# Editing a minibinder against a MacB-like periplasmic core domain

A phenylalanine on one of the target's strands lies among several side chains of the starting 68-residue minibinder. The target is a bacterial MacB-like periplasmic core domain-containing protein. All structures and binding outcomes here come from computation, not experiment.

Target sequence: MIGTAFISNLYRRIYPEKLSKETAQAEMSPVILCGRMSVPGEIDAQFNEAYNNERLPECLKIPGYIRNRRFEAVRGEPKYTTVHEMESVDVWKSEGWDNWRTMVTPVWNSLIRGQMVHAEGSPAVFRRIFPA

Starting binder: MEDRKRVRSVLFEYLDPDENLRIKITPIDDPDDPDEEYIRLSFINVGSDEELRELIEEAEREREEAAA

Predicted complex (target, then binder):
Amino acid sequence: MIGTAFISNLYRRIYPEKLSKETAQAEMSPVILCGRMSVPGEIDAQFNEAYNNERLPECLKIPGYIRNRRFEAVRGEPKYTTVHEMESVDVWKSEGWDNWRTMVTPVWNSLIRGQMVHAEGSPAVFRRIFPA
Amino acid sequence: MEDRKRVRSVLFEYLDPDENLRIKITPIDDPDDPDEEYIRLSFINVGSDEELRELIEEAEREREEAAA
């Protein structure tokens, strides 16, 4: 049964810090995976560093994966959102995605994973319905 | 202000797991600074096929106005 409409948040991109105008304005991909999460403030810097440097670059090696961008809420929660852009649902179902999801990396596994909290309904996978 | 970039909404439906919730992502770009990007991210319940159609038509109209 349909629940009550909720959440409209303004987010600012924090990763990558630099993009060409063309890339920043490109149409979003046909499939996305959106992760929405928070961490304790005291590990904020380590979270951002590990995510940007240990985790996200490895996604770019997955066939059909296009790009990712991370955002920070201007106000409200959860503080962080990651949008993973994929050519198709096949990327999400691929061995490459599964291998990345389960990859063990030092700071992520030792410090971040135990303290990072996903918002309700995160992560989730979506298909673009407009524009078709 | 004629140098403001018009927003262009993108609509998505869930593949996993909620089928009635839609996400609307609205890029809000600064035409003078591509390194500064904002998005508005909205989760919207759609209670009927008619409401979904209306949501799509709204997004379509927004893009038509931006292109004019």

## Ser42Arg

Does Ser42Arg give the target a stronger partner than the starting design?

Prediction: Yes, a stronger one. On the binder's third strand, arginine gives up serine's hydrogen bond to target Ser8 but still rests against it. New backbone hydrogen bonds to target Phe6 and Thr4 suggest that longer strand pairing explains the gain. This becomes the running best.

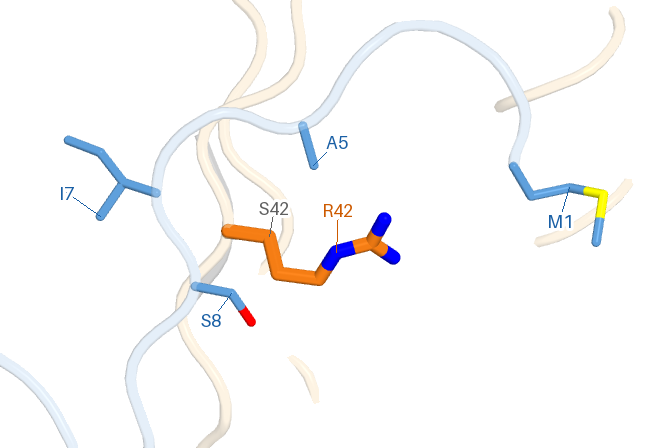
Ser42Arg (old side chain gray, new orange) with target Ala5, Ile7 and Ser8 (blue). Dashes in these pictures mark polar contacts in a single prediction; the text counts only contacts that most of the models share.

## Phe12Arg + Tyr14Val + Ile25Trp

How would you describe the impact of these edits on binding?

Prediction: Strongly negative, most likely. On the first strand, Phe12 lies among target Met28, Ile32 and Phe126. Arginine loses Met28 and brings positive charge near target Arg128, a plausible penalty. Val14 loses target Ala124, while second-strand Trp25 adds target Ile32 and Val83. The edits cannot be judged separately.

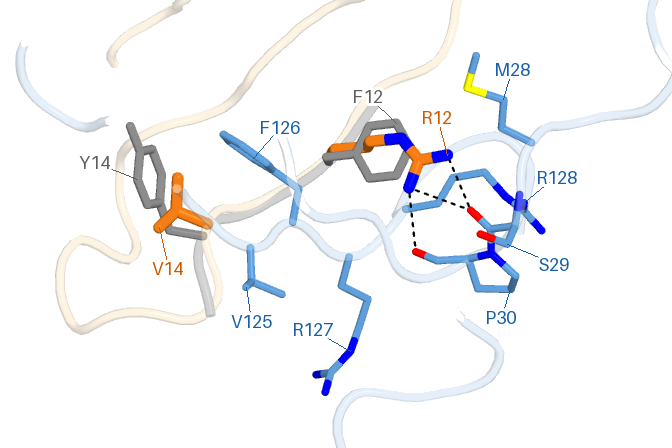
Phe12Arg and Tyr14Val with target Met28, Phe126 and Arg128.

## Val10Tyr + Leu15Ile + Ile23Leu

Do these edits leave the target bound more firmly than the running best does?

Prediction: Yes, more firmly. Tyr10 reaches further than valine, hydrogen-bonding to target Glu27 and the Met28 backbone and touching Pro131. Ile15 adds target Val31 to its hydrophobic neighbours, and Leu23 stays against target Phe126. Fuller packing may explain the gain, and all three edits carry forward.

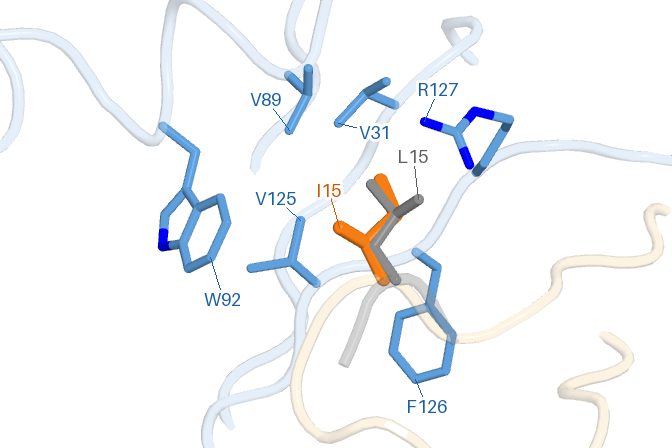
Leu15Ile with target Val31, Val89 and Phe126.

## Phe12Tyr + Arg40Lys + Phe43Trp

Is this variant a stronger binder than the running best, or a weaker one?

Prediction: Neither; it binds about equally. Tyr12 preserves the ring's contacts and adds a hydrogen bond to the target's Ser29 backbone. Lys40 barely reaches the target, and Trp43 keeps target Arg36 but loses Phe6. Gains and losses may cancel. The edits are not kept.

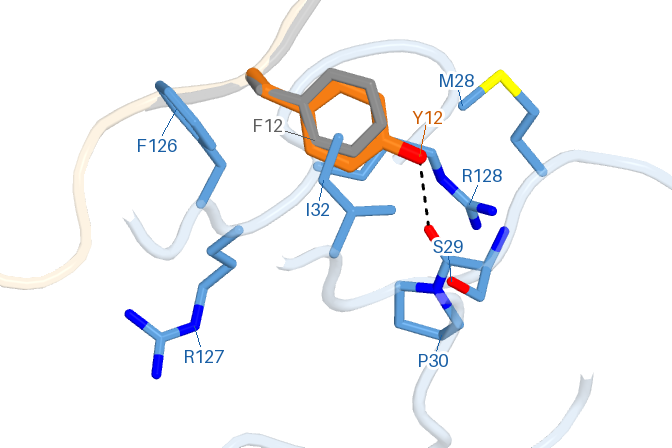
Phe12Tyr with target Ser29, Ile32 and Phe126.

## Tyr10Val + Arg22Tyr + Ile56Arg

Could you check whether these edits give the target a stronger partner?

Prediction: No, an equivalent one. Val10 loses tyrosine's hydrogen bonds. However, Tyr22 now leans on target Ile129, and Arg56, on the binder's helix, bonds to that residue's backbone, which may compensate. The running best stands.

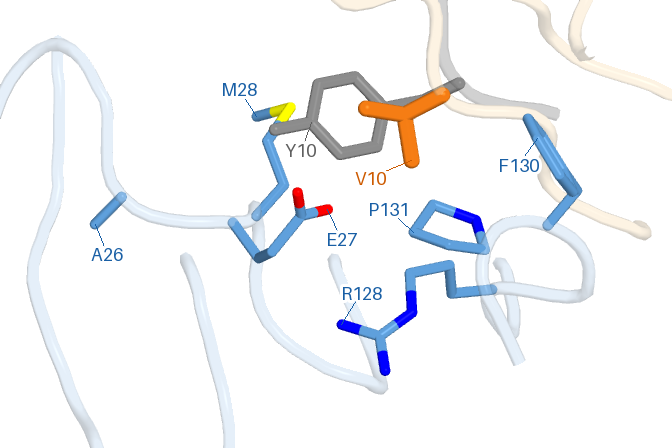
Tyr10Val with target Glu27, Met28 and Arg128.

## Leu41Thr

What impact does Leu41Thr have on binding?

Prediction: Negligible, most likely. The shorter threonine loses target Tyr11 but retains the backbone hydrogen bond to target Asn9, so strand pairing may matter more here than side-chain packing. Leucine stays.

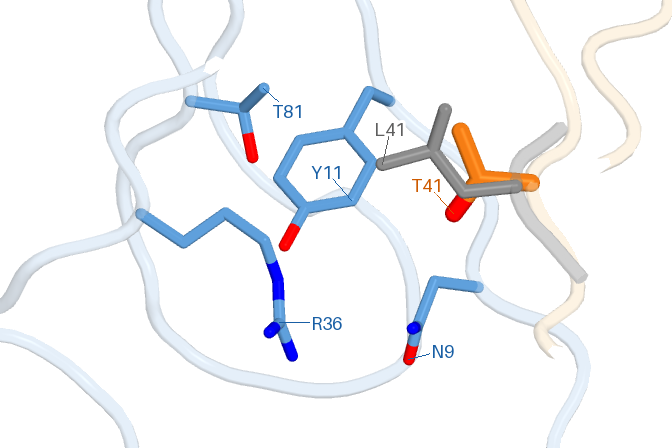
Leu41Thr with target Asn9 and Tyr11.

## Pro34Leu

I'm curious: does Pro34Leu leave the target bound more firmly?

Prediction: No, less firmly. This loop proline only grazes target Arg13, whereas leucine hydrogen-bonds to it through the backbone and contacts target Lys18 and Leu19. The added contacts do not explain the decline; perhaps proline's rigidity helps shape the loop.

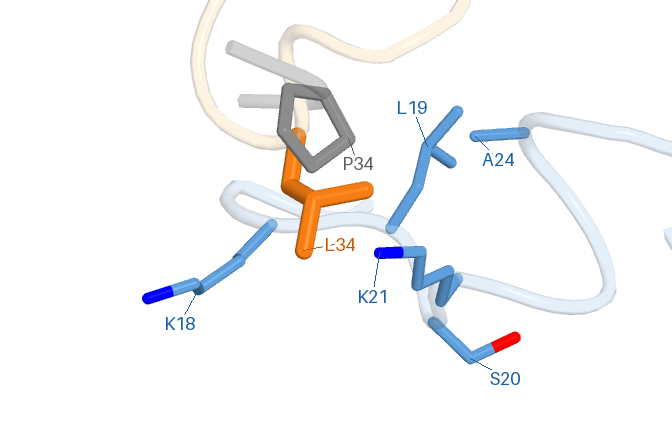
Pro34Leu with target Lys18 and Leu19.

## Glu54Ala

Which better describes the Glu54Ala variant, a stronger binder or a weaker one?

Prediction: Neither; it matches the running best. The helix glutamate only brushes target Ile2, and alanine makes no lasting contact, so there seems little to lose. The edit is set aside.

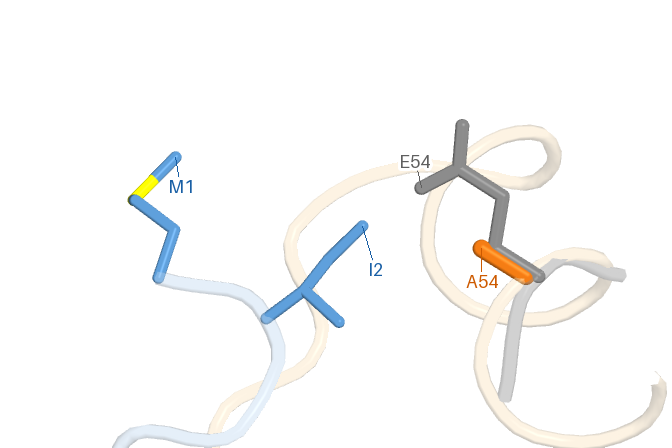
Glu54Ala with target Met1 and Ile2.

## Leu21Tyr

Does Leu21Tyr give the target a stronger partner than the running best?

Prediction: No, a comparable one. The loop leucine rests on target Phe6, while tyrosine finds no steady partner. That contact appears dispensable, though leucine is retained.

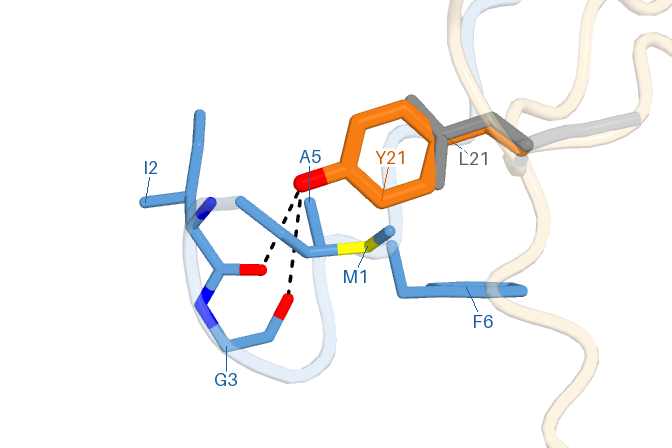
Leu21Tyr with target Ala5 and Phe6.

## Phe12Leu + Glu13Leu + Glu37Ala

How would you describe the effect of these edits on binding?

Prediction: Severely negative, most likely. Leu12 loses target Met28, and Leu13 loses the salt bridge to target Arg127. On the third strand, Ala37 gives up salt bridges to target Arg13 and Arg69 and packing against Phe71. The binder shifts position. Lost aromatic bulk and lost charge pairing could both contribute.

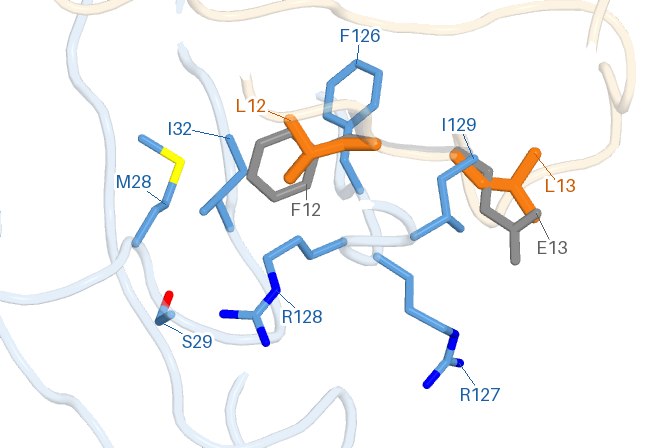
Phe12Leu and Glu13Leu with target Met28, Arg127 and Ile129.

## Glu13Arg

Is the target bound more firmly with Glu13Arg?

Prediction: No, about as firmly. Arginine replaces the salt bridge to target Arg127 with a like-charge encounter, yet keeps the backbone hydrogen bond and lies along target Arg127 and Ile129. Side-chain length may count for more than charge here. Glutamate stays.

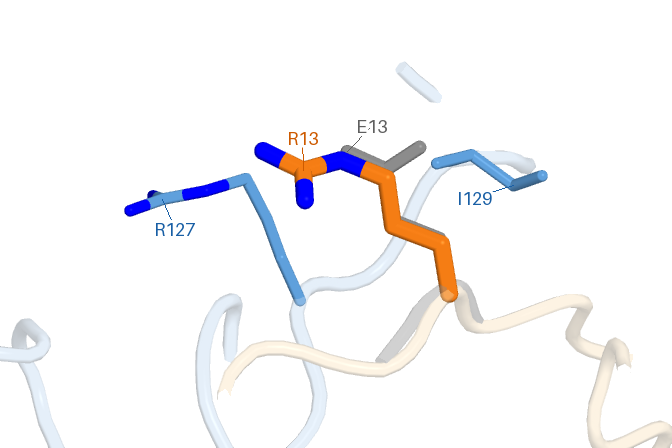
Glu13Arg with target Arg127 and Ile129.

## Leu11Pro

Is the Leu11Pro variant a stronger binder or a weaker one?

Prediction: Neither; it is roughly equivalent. Proline has no amide hydrogen, and the backbone bond to target Phe130 disappears. The bond to target Ile129 and hydrophobic contact with both residues survive, which may suffice. The running best is unchanged.

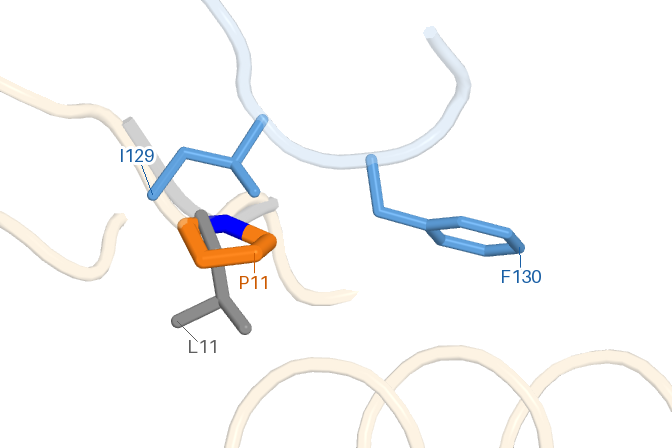
Leu11Pro with target Ile129 and Phe130.

## Tyr10Arg + Leu11Asn + Asp35Gln

Could you check whether this combination gives the target a stronger partner?

Prediction: No, a far weaker one. Arg10 makes no stable contact, and polar Asn11 loses the backbone pairing and packing with target Ile129 and Phe130. The binder shifts, and its Phe12 leaves target Ile32. Loop residue Gln35 gains target Lys18 and Leu19, so the first-strand edits are the likelier cause.

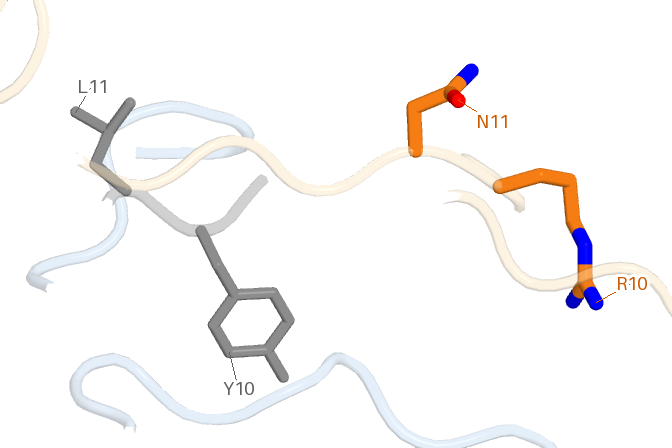
Tyr10Arg and Leu11Asn, with the old binder laid onto the new pose and no target residue near enough to draw.

## Pro27Leu

How does Pro27Leu affect binding?

Prediction: Positively, most likely. Proline on the second strand has no steady target contact, whereas leucine reaches target Met28, already bordered by binder Tyr10, Phe12 and Ile25. It probably extends this hydrophobic cluster and may suit the strand better. This becomes the running best.

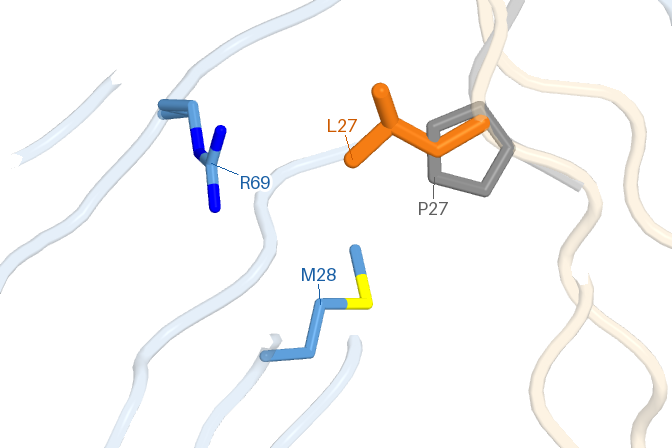
Pro27Leu with target Met28 and Arg69.

## Tyr10Val + Glu13Gly + Arg40Lys

I'd appreciate your insight: do these edits leave the target bound more firmly?

Prediction: No, less firmly. Val10 again loses tyrosine's hydrogen bonds, and Lys40 loses one to target Ser8. Gly13 keeps its backbone bond to target Arg127 but loses the salt bridge and the contact with target Ile129. The other two edits appeared in neutral variants, so flexible glycine is a suspect, though the losses may simply add up.

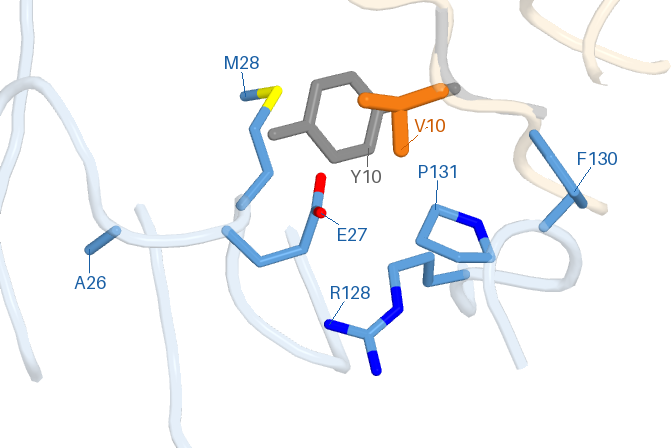
Tyr10Val with target Glu27, Met28 and Pro131.

## Asp16Glu + Ile56Met + Glu60Met

Which better describes this variant, a stronger binder or a weaker one?

Prediction: Neither; it binds equivalently. Glu16 reproduces aspartate's contacts with target Trp92 and Val125, and both helix methionines touch target Phe130 as their predecessors do. These positions seem tolerant, and the edits are not adopted.

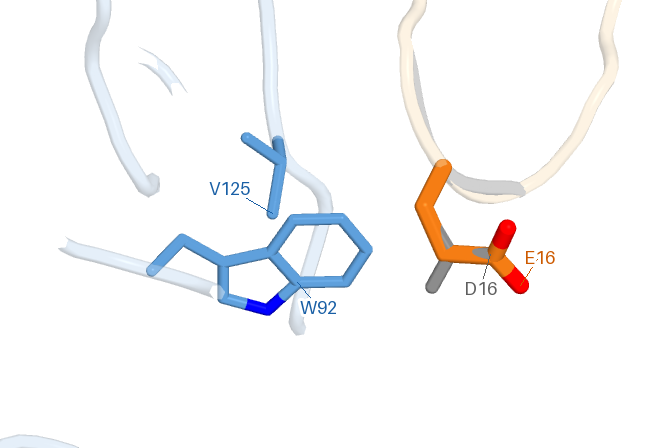
Asp16Glu with target Trp92 and Val125.

## Arg42Lys

Does Arg42Lys give the target a stronger partner?

Prediction: No, an equivalent one. Lysine leaves target Ser8 and only skims Ile7, which suggests that arginine's own contact is not what helps at this position. Arginine is retained.

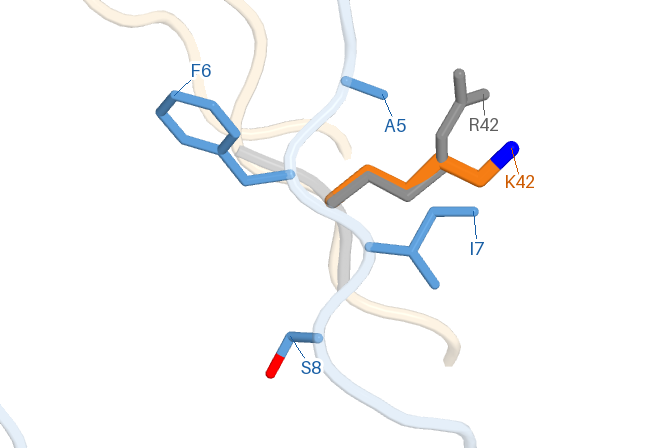
Arg42Lys with target Ile7 and Ser8.

## The overall best

The best design carries Val10Tyr + Leu15Ile + Ile23Leu + Pro27Leu + Ser42Arg. It is predicted to bind far better than the start, with a confidently modelled interface.

Final binder: MEDRKRVRSYLFEYIDPDENLRLKITLIDDPDDPDEEYIRLRFINVGSDEELRELIEEAEREREEAAA

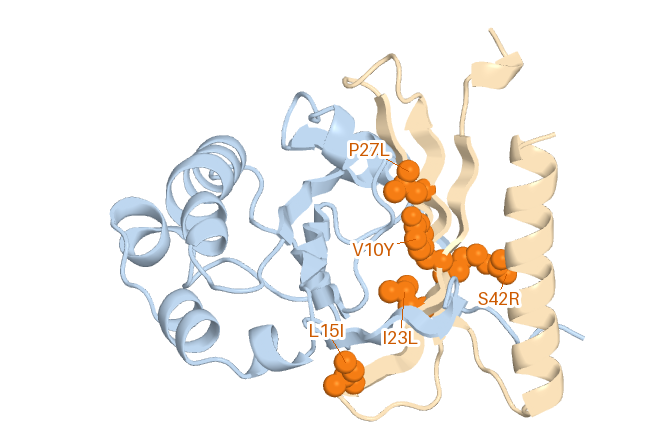
The final complex, target pale blue and binder pale orange, with side chains that differ from the start as orange spheres.

## What does this target want from a binder?

The predictions favor backbone pairing along two target strands: binder positions 11 to 16 against target Val125 to Phe130, and binder positions 37 to 45 against target Arg13 back to Thr4.

Around target Met28, Ile32 and Phe126, they favor an aromatic ring at binder position 12, supported by hydrophobic side chains at 15, 23 and 27. Leucine at 27 helps on its own, while tyrosine at 10 helps as part of a group. Position 11 appears to need a nonpolar side chain, and 13 a long one of either charge. Position 42 does well with arginine or lysine. Glu37 complements target Arg13 and Arg69, though its contribution is never isolated.

The predictions argue against replacing binder Pro34 with leucine, and against combinations that remove the ring at 12, put glycine at 13, or place arginine and asparagine at 10 and 11. Extra contacts alone do not guarantee better predicted binding.